Q: The target is 8-oxo-dGTP diphosphatase from Bacteriovoracales: MEISIVIPYRIEEDGIVLFGQKRQEDGPLDGKFEFPGGKIEDGESCEEAARREFLEEVGSELNKISLFTHLSFKYPDRSVFLYVYVTDYIESMNLIAQKISFENAQNEVEELNIPDANKTIIMRLVEHFLRESKYNE

The starting antibody Fv, numbered sequentially along each chain, is: VH: QVQLVQSGAEVKKPGASVKVSCKASGYSFLYYELNWMRQAPGQGLEWMGWINAANGWTTYADKFQGRVTFTLDTSISTAYMELSRLRSDDTAVYYCARLFDYIPDDTDYWGQGTLVTVSS VL: DVVMTQSPLSLPVTLGQPASISCRSSQSNLKSDETNLLHWYLQKPGQSPQLLIYLASNRASGVPDRFSGSGSGTDFTLKISRVEAEDVGVYYCMQDLNGVYTFGQGTKLEIK

The predicted pose of the binder on its target:
């Protein structure tokens, strides 16, 4: 199963701000923070799926998006291939902010009510932007 | 700085097994996959598979399925590749690598390679 | 199974002249984005491989602008506008198809 997601973000001096939505469902995932996205459909590119799902869920068209990474996760019943796009946050998206500090990122991420795949994605983003900060100083 | 340091060269007889270690440092080990590649002398690169450090789950290239096993010791940030029932054509340099994310300032990080020689 | 075919396999080049290496994937588009997940590596003599180009056309960190990549679908090209002595080595394309990686056979670039 293949999925595309889009992560709007903003960099601050001491961390990264990621933007998403809260899940609304009956079950253990209710209230979990999630990024806009969904299943890639037949004949659709990863980017086309990312743009389609973002428009459906957020109501905004995207300008530039960049493929940040892809991840493969194995579950007992299936493999999931996740394509992760990033974009600059703009206020018209009207999404929920989640700040992660560079200094305490791992503890902050582990305390979040999010799926494990998203914890991996967030930590990779944090480590990338922390590494950029070091090179620019 | 990201480093992957592999165990030293090995000489094995046909039918034996070899276990190569890859010790990682300079990044959050649990949040990245480690890939294994090999390169026989004078030949090109072959991908052998990867292991997810968070949960120990693996994908093996079809050619190596049934002969290769990837394992981890997360307490020392170390990955292992074990190849069994060695043949002379398994003589190669074996690499571990953390592959790049698609960000302009990112790159791959490869271990120094481990020569495994299989001869009678 | 995906087969990646490089051409040429041996490429002798005069210093300062251009060089071009092609890479062809045996699979047509099974996933709509597979054509963007093609990367180029250089393995200099005695070294581990290093990333040159990612997503067909983006230079990796520290790669000189004389290197460029292009292509889509099943056909990809790496170009060096002016070959320098440090460019000697074996060039590989590598396709990522849903976390399964396939390298081309390699192209050995030499100064003649």

Where does it sit?

A: Across a target strand carrying Phe68 and His70 and a helix carrying Arg124, Glu127 and His128. Every structure here, like every gain, loss or tie, is computed rather than measured. Antibody residues are marked heavy or light, and each step modifies the best design so far, the template.

Q: What does heavy Y32Q/I103L do?

A: Heavy Tyr32 rests against target Arg124 and hydrogen-bonds to Glu127, while heavy Ile103 meets target Phe68 and His128. The variant ranks far lower. No reliable pose emerges, so contacts cannot explain the drop.

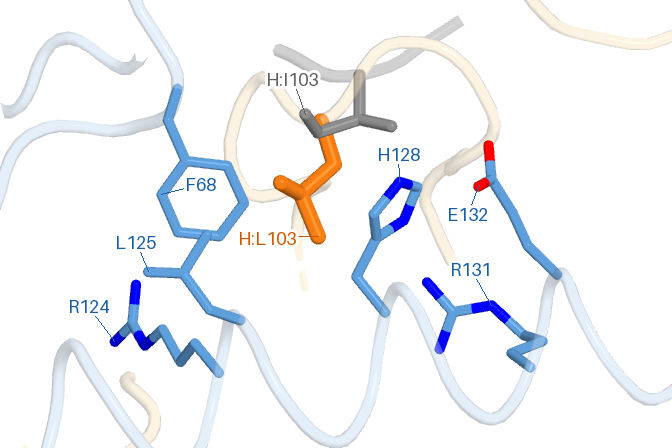
Heavy I103L, overlaid on the template's pose, shows the old side chain in gray, the new in orange, and target residues including Phe68 and His128 in blue. Throughout, dashed lines are the polar contacts of just the one model drawn; the text goes by what most predictions agree on, which may be fewer bonds.

Q: And heavy D105R with light N98Q?

A: Heavy Asp105 has no stable partner; light Asn98 hydrogen-bonds to target Glu2 and Tyr83. Predicted affinity increases, making this the template. Heavy Arg105 forms a salt bridge with target Glu132 and lies against Tyr135, while light Gln98 keeps only the Glu2 bond. Charge pairing may help, but neither replacement is isolated.

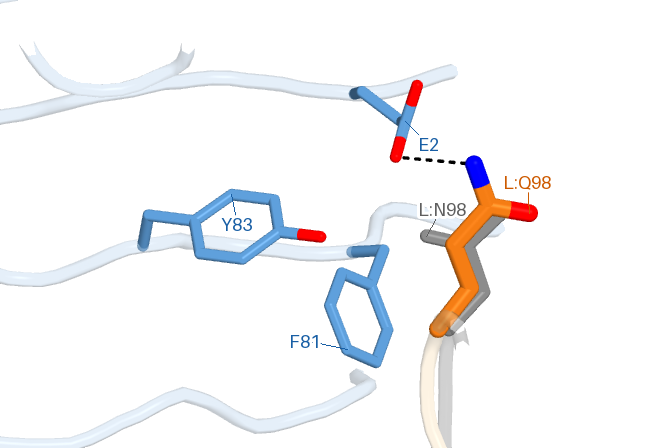
Light N98Q appears beside target Glu2, Phe81 and Tyr83.

Q: Heavy D106S with light L37R?

A: Heavy Asp106 touches target His128 and pairs with Arg131; light Leu37 grazes target Leu67, His70 and Tyr83. This underperforms in silico. Heavy Ser106 loses both contacts, and light Arg37 only brushes the target. The lost bridge or an unpaired charge near hydrophobic residues could be responsible.

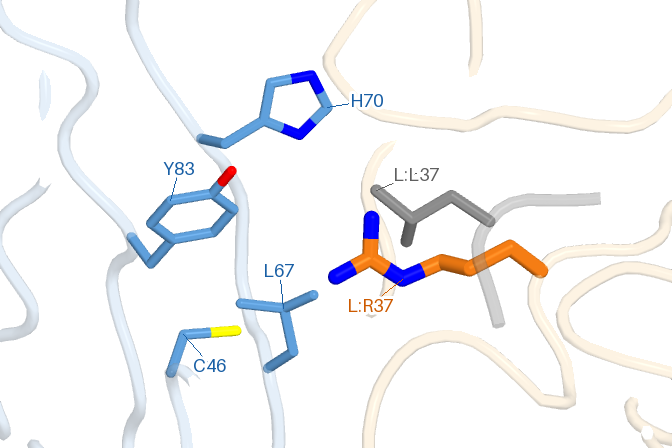
Light L37R is shown with target Cys46, Leu67, His70 and Tyr83.

Q: What about heavy Y31K/Y109W?

A: Heavy Tyr31 lies against target Lys119, Thr120 and Met123, hydrogen-bonding to Glu110 and, through its backbone, Arg124. Heavy Tyr109 skims target Arg131. Predicted affinity decreases sharply, with no dependable pose. Losing the well-connected ring is a plausible cause, though the bulkier tryptophan may contribute.

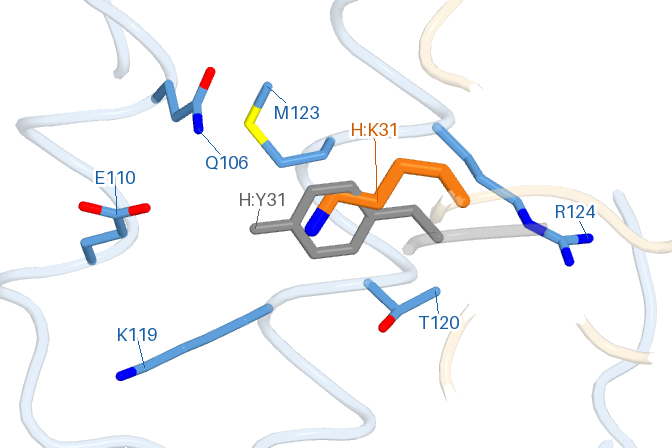
Heavy Y31K appears near target Glu110, Lys119 and Met123.

Q: And heavy Y31W/N52T?

A: Heavy Tyr31 has those same contacts, and heavy Asn52 hydrogen-bonds to target Ser72's backbone. The ranking is about level, so the template stays. Heavy Trp31 covers target Gln106, Thr120 and Met123, keeping the Arg124 bond but losing Glu110; heavy Thr52 just reaches Ser72. Aromatic packing may matter more than tyrosine's hydroxyl.

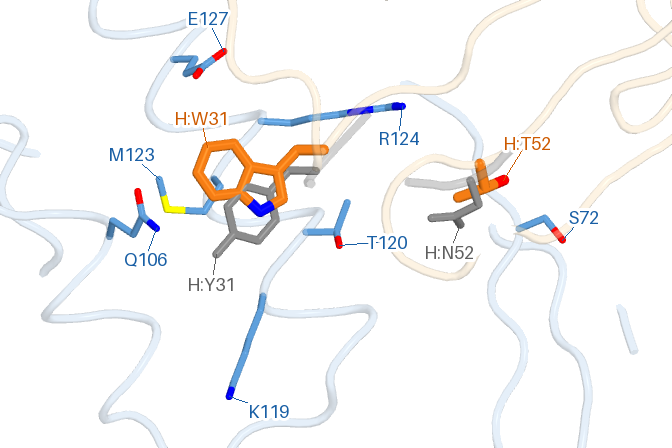
Heavy Y31W/N52T is drawn with target Ser72, Gln106, Thr120 and Met123.

Q: Heavy W57D with light K31R?

A: Heavy Trp57 spans target Ser72, Phe73, Lys74 and Ser79; light Lys31 pairs with target Glu2. Predicted affinity holds roughly steady, and neither replacement is kept. Light Arg31 preserves the salt bridge, while heavy Asp57 and the heavy Thr58 backbone engage target Lys74, perhaps offsetting the lost packing.

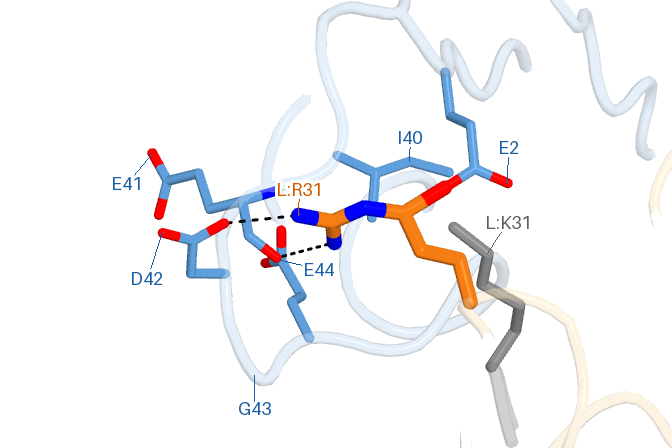
Light K31R appears near target Glu2, with the template overlaid on the new pose.

Q: How does heavy I103L with light T35N fare?

A: Heavy Ile103 contacts target Phe68 and His128, and light Thr35 contacts target Leu67. The pair outperforms in silico and becomes the template. Heavy Leu103 keeps both partners, light Asn35 has none, and light Gln98 gains target Phe81 as some heavy-chain packing disappears. These contacts leave the gain unexplained, but leucine's acceptability here points to heavy Y32Q as the first step's problem.

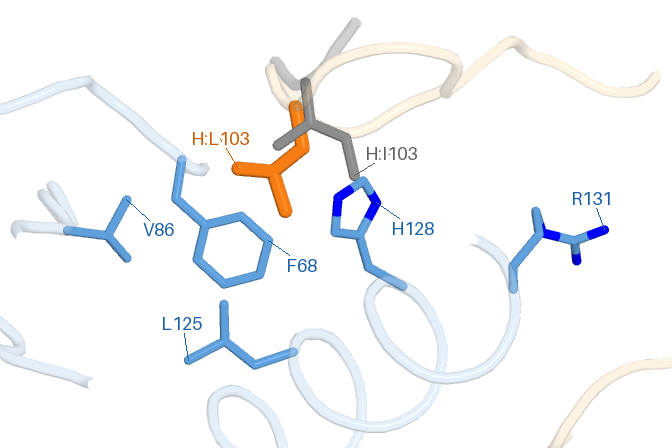
Heavy I103L sits among target Phe68, Val86 and His128.

Q: What happens with heavy W57D/D106S?

A: Heavy Trp57 now rests on just target Phe73 and Lys74, and heavy Asp106 has no lasting contact. This ranks higher and is carried forward. Both new side chains touch the target only lightly. Heavy Tyr31 gains packing, and heavy Asp101 trades target Thr69 and Arg124 for a hydrogen bond to His128. Both replacements appear in earlier discarded pairs, so context probably matters: here there is less contact to lose.

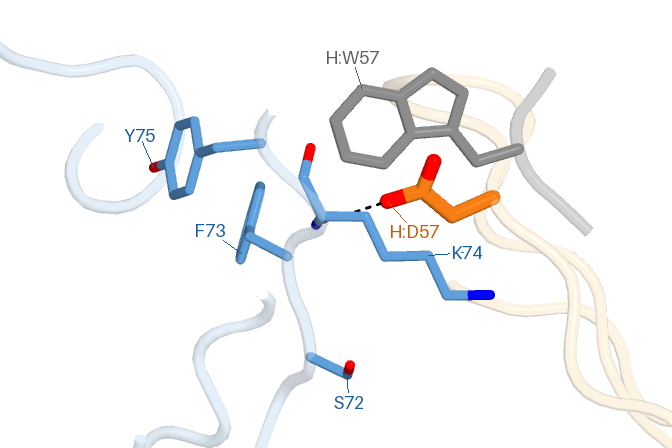
Heavy W57D is shown beside target Phe73 and Lys74.

Q: Heavy Y32D/D101A?

A: Heavy Tyr32 leans on target Arg124 and hydrogen-bonds to Glu127; heavy Asp101 engages target Phe68 and His128. The variant underperforms badly in silico. Heavy Asp32 scarcely reaches Arg124 and heavy Ala101 holds nothing, though heavy Arg98 gains a salt bridge to Glu127. Shortening both side chains likely sacrifices too much packing and hydrogen bonding.

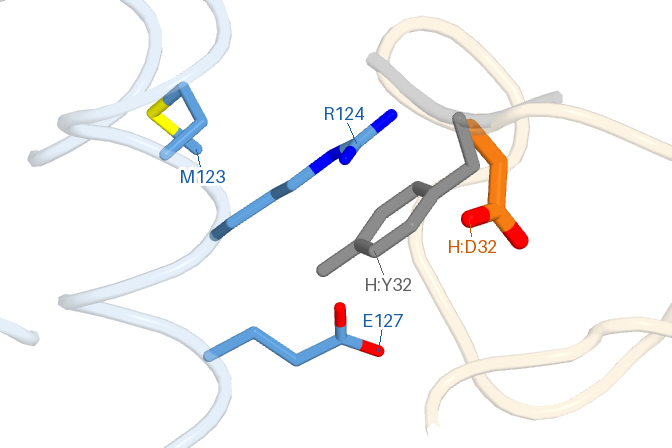
Heavy Y32D appears with target Met123, Arg124 and Glu127.

Q: And heavy E33D/S106A?

A: Heavy Glu33 forms a salt bridge with target Arg124, while heavy Ser106 brushes target Arg131. The design ranks far lower and has no trustworthy pose. Aspartate keeps the charge but may be too short for the bridge; an effect of the alanine cannot be excluded.

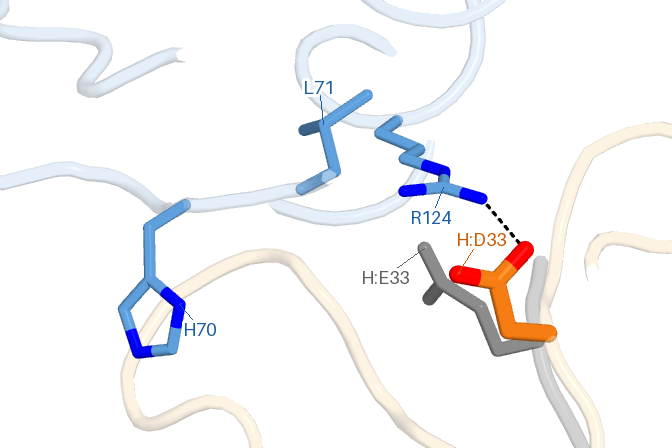
Heavy E33D is drawn with target His70, Leu71 and Arg124.

Q: What about light S61K/G99T?

A: Light Ser61 lacks a steady partner, and light Gly99 grazes target His70 and Phe81. It is roughly a tie, leaving the template unchanged. Light Lys61 skims target Tyr135, and light Thr99 hydrogen-bonds to target Ser72. That bond may merely repay the cost of displacing water.

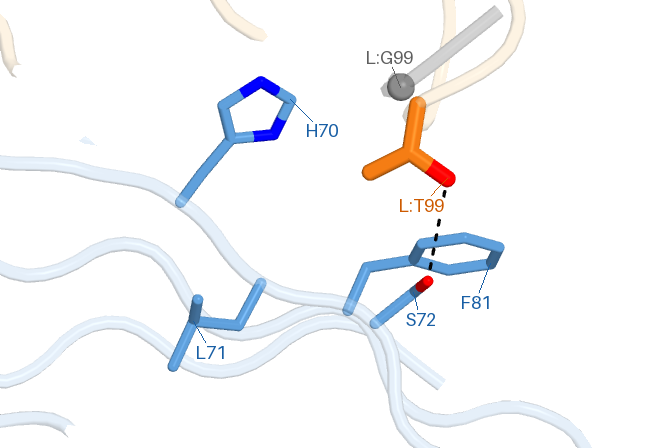
Light G99T appears beside target His70, Ser72 and Phe81.

Q: Heavy Y31L/E33Q?

A: Heavy Tyr31 covers the patch around target Met123 and bonds to Glu110 and Arg124; heavy Glu33 also pairs with Arg124. Predicted affinity decreases. Heavy Leu31 still packs but loses the hydrogen bonds, and heavy Gln33 loses the bridge. Heavy Asp101 regains Arg124, apparently without making up for the missing ring and charge.

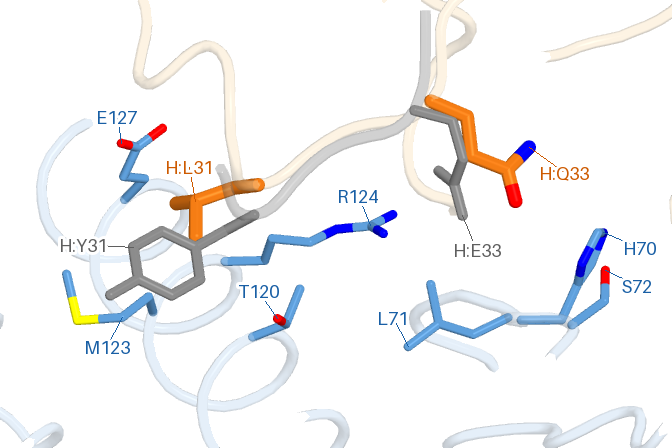
Heavy Y31L/E33Q is shown with target Ser72, Met123 and Arg124.

Q: Heavy L103P with light S32L?

A: Heavy Leu103 nestles among target Phe68, Val86, His128 and Phe129; light Ser32 currently has no stable contact. This step ranks lower. Heavy Pro103 makes only glancing contact, and heavy Asp101 loses its His128 bond. Light Leu32 gains target Cys46 and Tyr83, but proline's short reach and constrained backbone probably cost more.

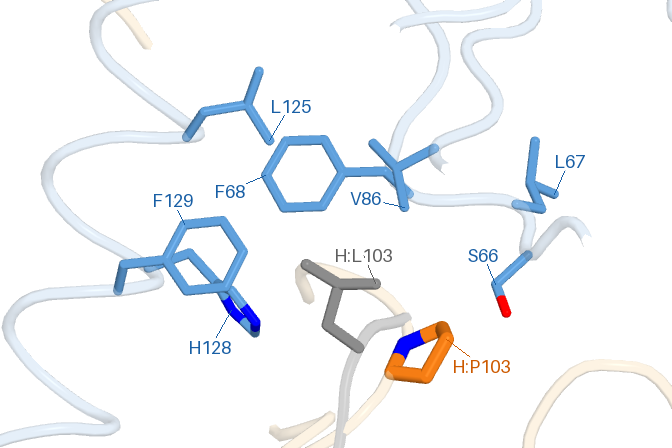
Heavy L103P appears among target Phe68, Val86, His128 and Phe129.

Q: And heavy N55T/R105G?

A: Heavy Asn55 has no regular partner, while heavy Arg105 pairs with target Glu132. Predicted affinity is essentially unchanged, and the template stands. Heavy Thr55 remains unengaged, and heavy Gly105 loses the bridge. That bridge therefore seems dispensable; the second step's gain may instead reflect removing an aspartate near Glu132, or light N98Q.

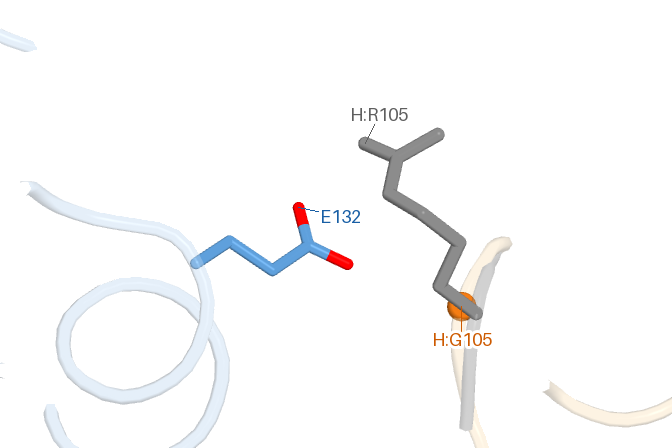
Heavy R105G is drawn beside target Glu132.

Q: Which design is best overall?

A: The one carrying heavy W57D/I103L/D105R/D106S and light T35N/N98Q. It ranks far higher than the start, with a confidently predicted interface: VH: QVQLVQSGAEVKKPGASVKVSCKASGYSFLYYELNWMRQAPGQGLEWMGWINAANGDTTYADKFQGRVTFTLDTSISTAYMELSRLRSDDTAVYYCARLFDYLPRSTDYWGQGTLVTVSS VL: DVVMTQSPLSLPVTLGQPASISCRSSQSNLKSDENNLLHWYLQKPGQSPQLLIYLASNRASGVPDRFSGSGSGTDFTLKISRVEAEDVGVYYCMQDLQGVYTFGQGTKLEIK

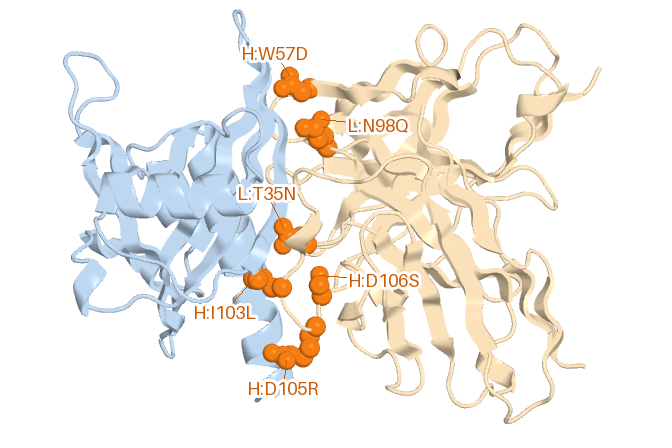
The final complex shows the target in pale blue, the binder in pale orange and the changed side chains as orange spheres.

Q: What does this target want from a binder?

A: Since replacements come in pairs, individual preferences are inferences. Against the target helix, the predictions favor an aromatic ring at heavy 31, tyrosine at heavy 32 for target Glu127, and glutamate at heavy 33 for target Arg124. They favor a branched hydrophobic side chain, such as leucine, at heavy 103 by target Phe68 and His128.

The best model also retains heavy Tyr102 along the target strand, heavy Asp101 at target His128, light Asp96 at target His70, and a positive light 31 at target Glu2, though no step isolates their value. Heavy 57, 105 and 106 can accept smaller residues, depending on context.

The predictions argue against removing the rings at heavy 31 and 32, shortening or neutralizing heavy Glu33, and placing proline at heavy 103 or arginine at light 37.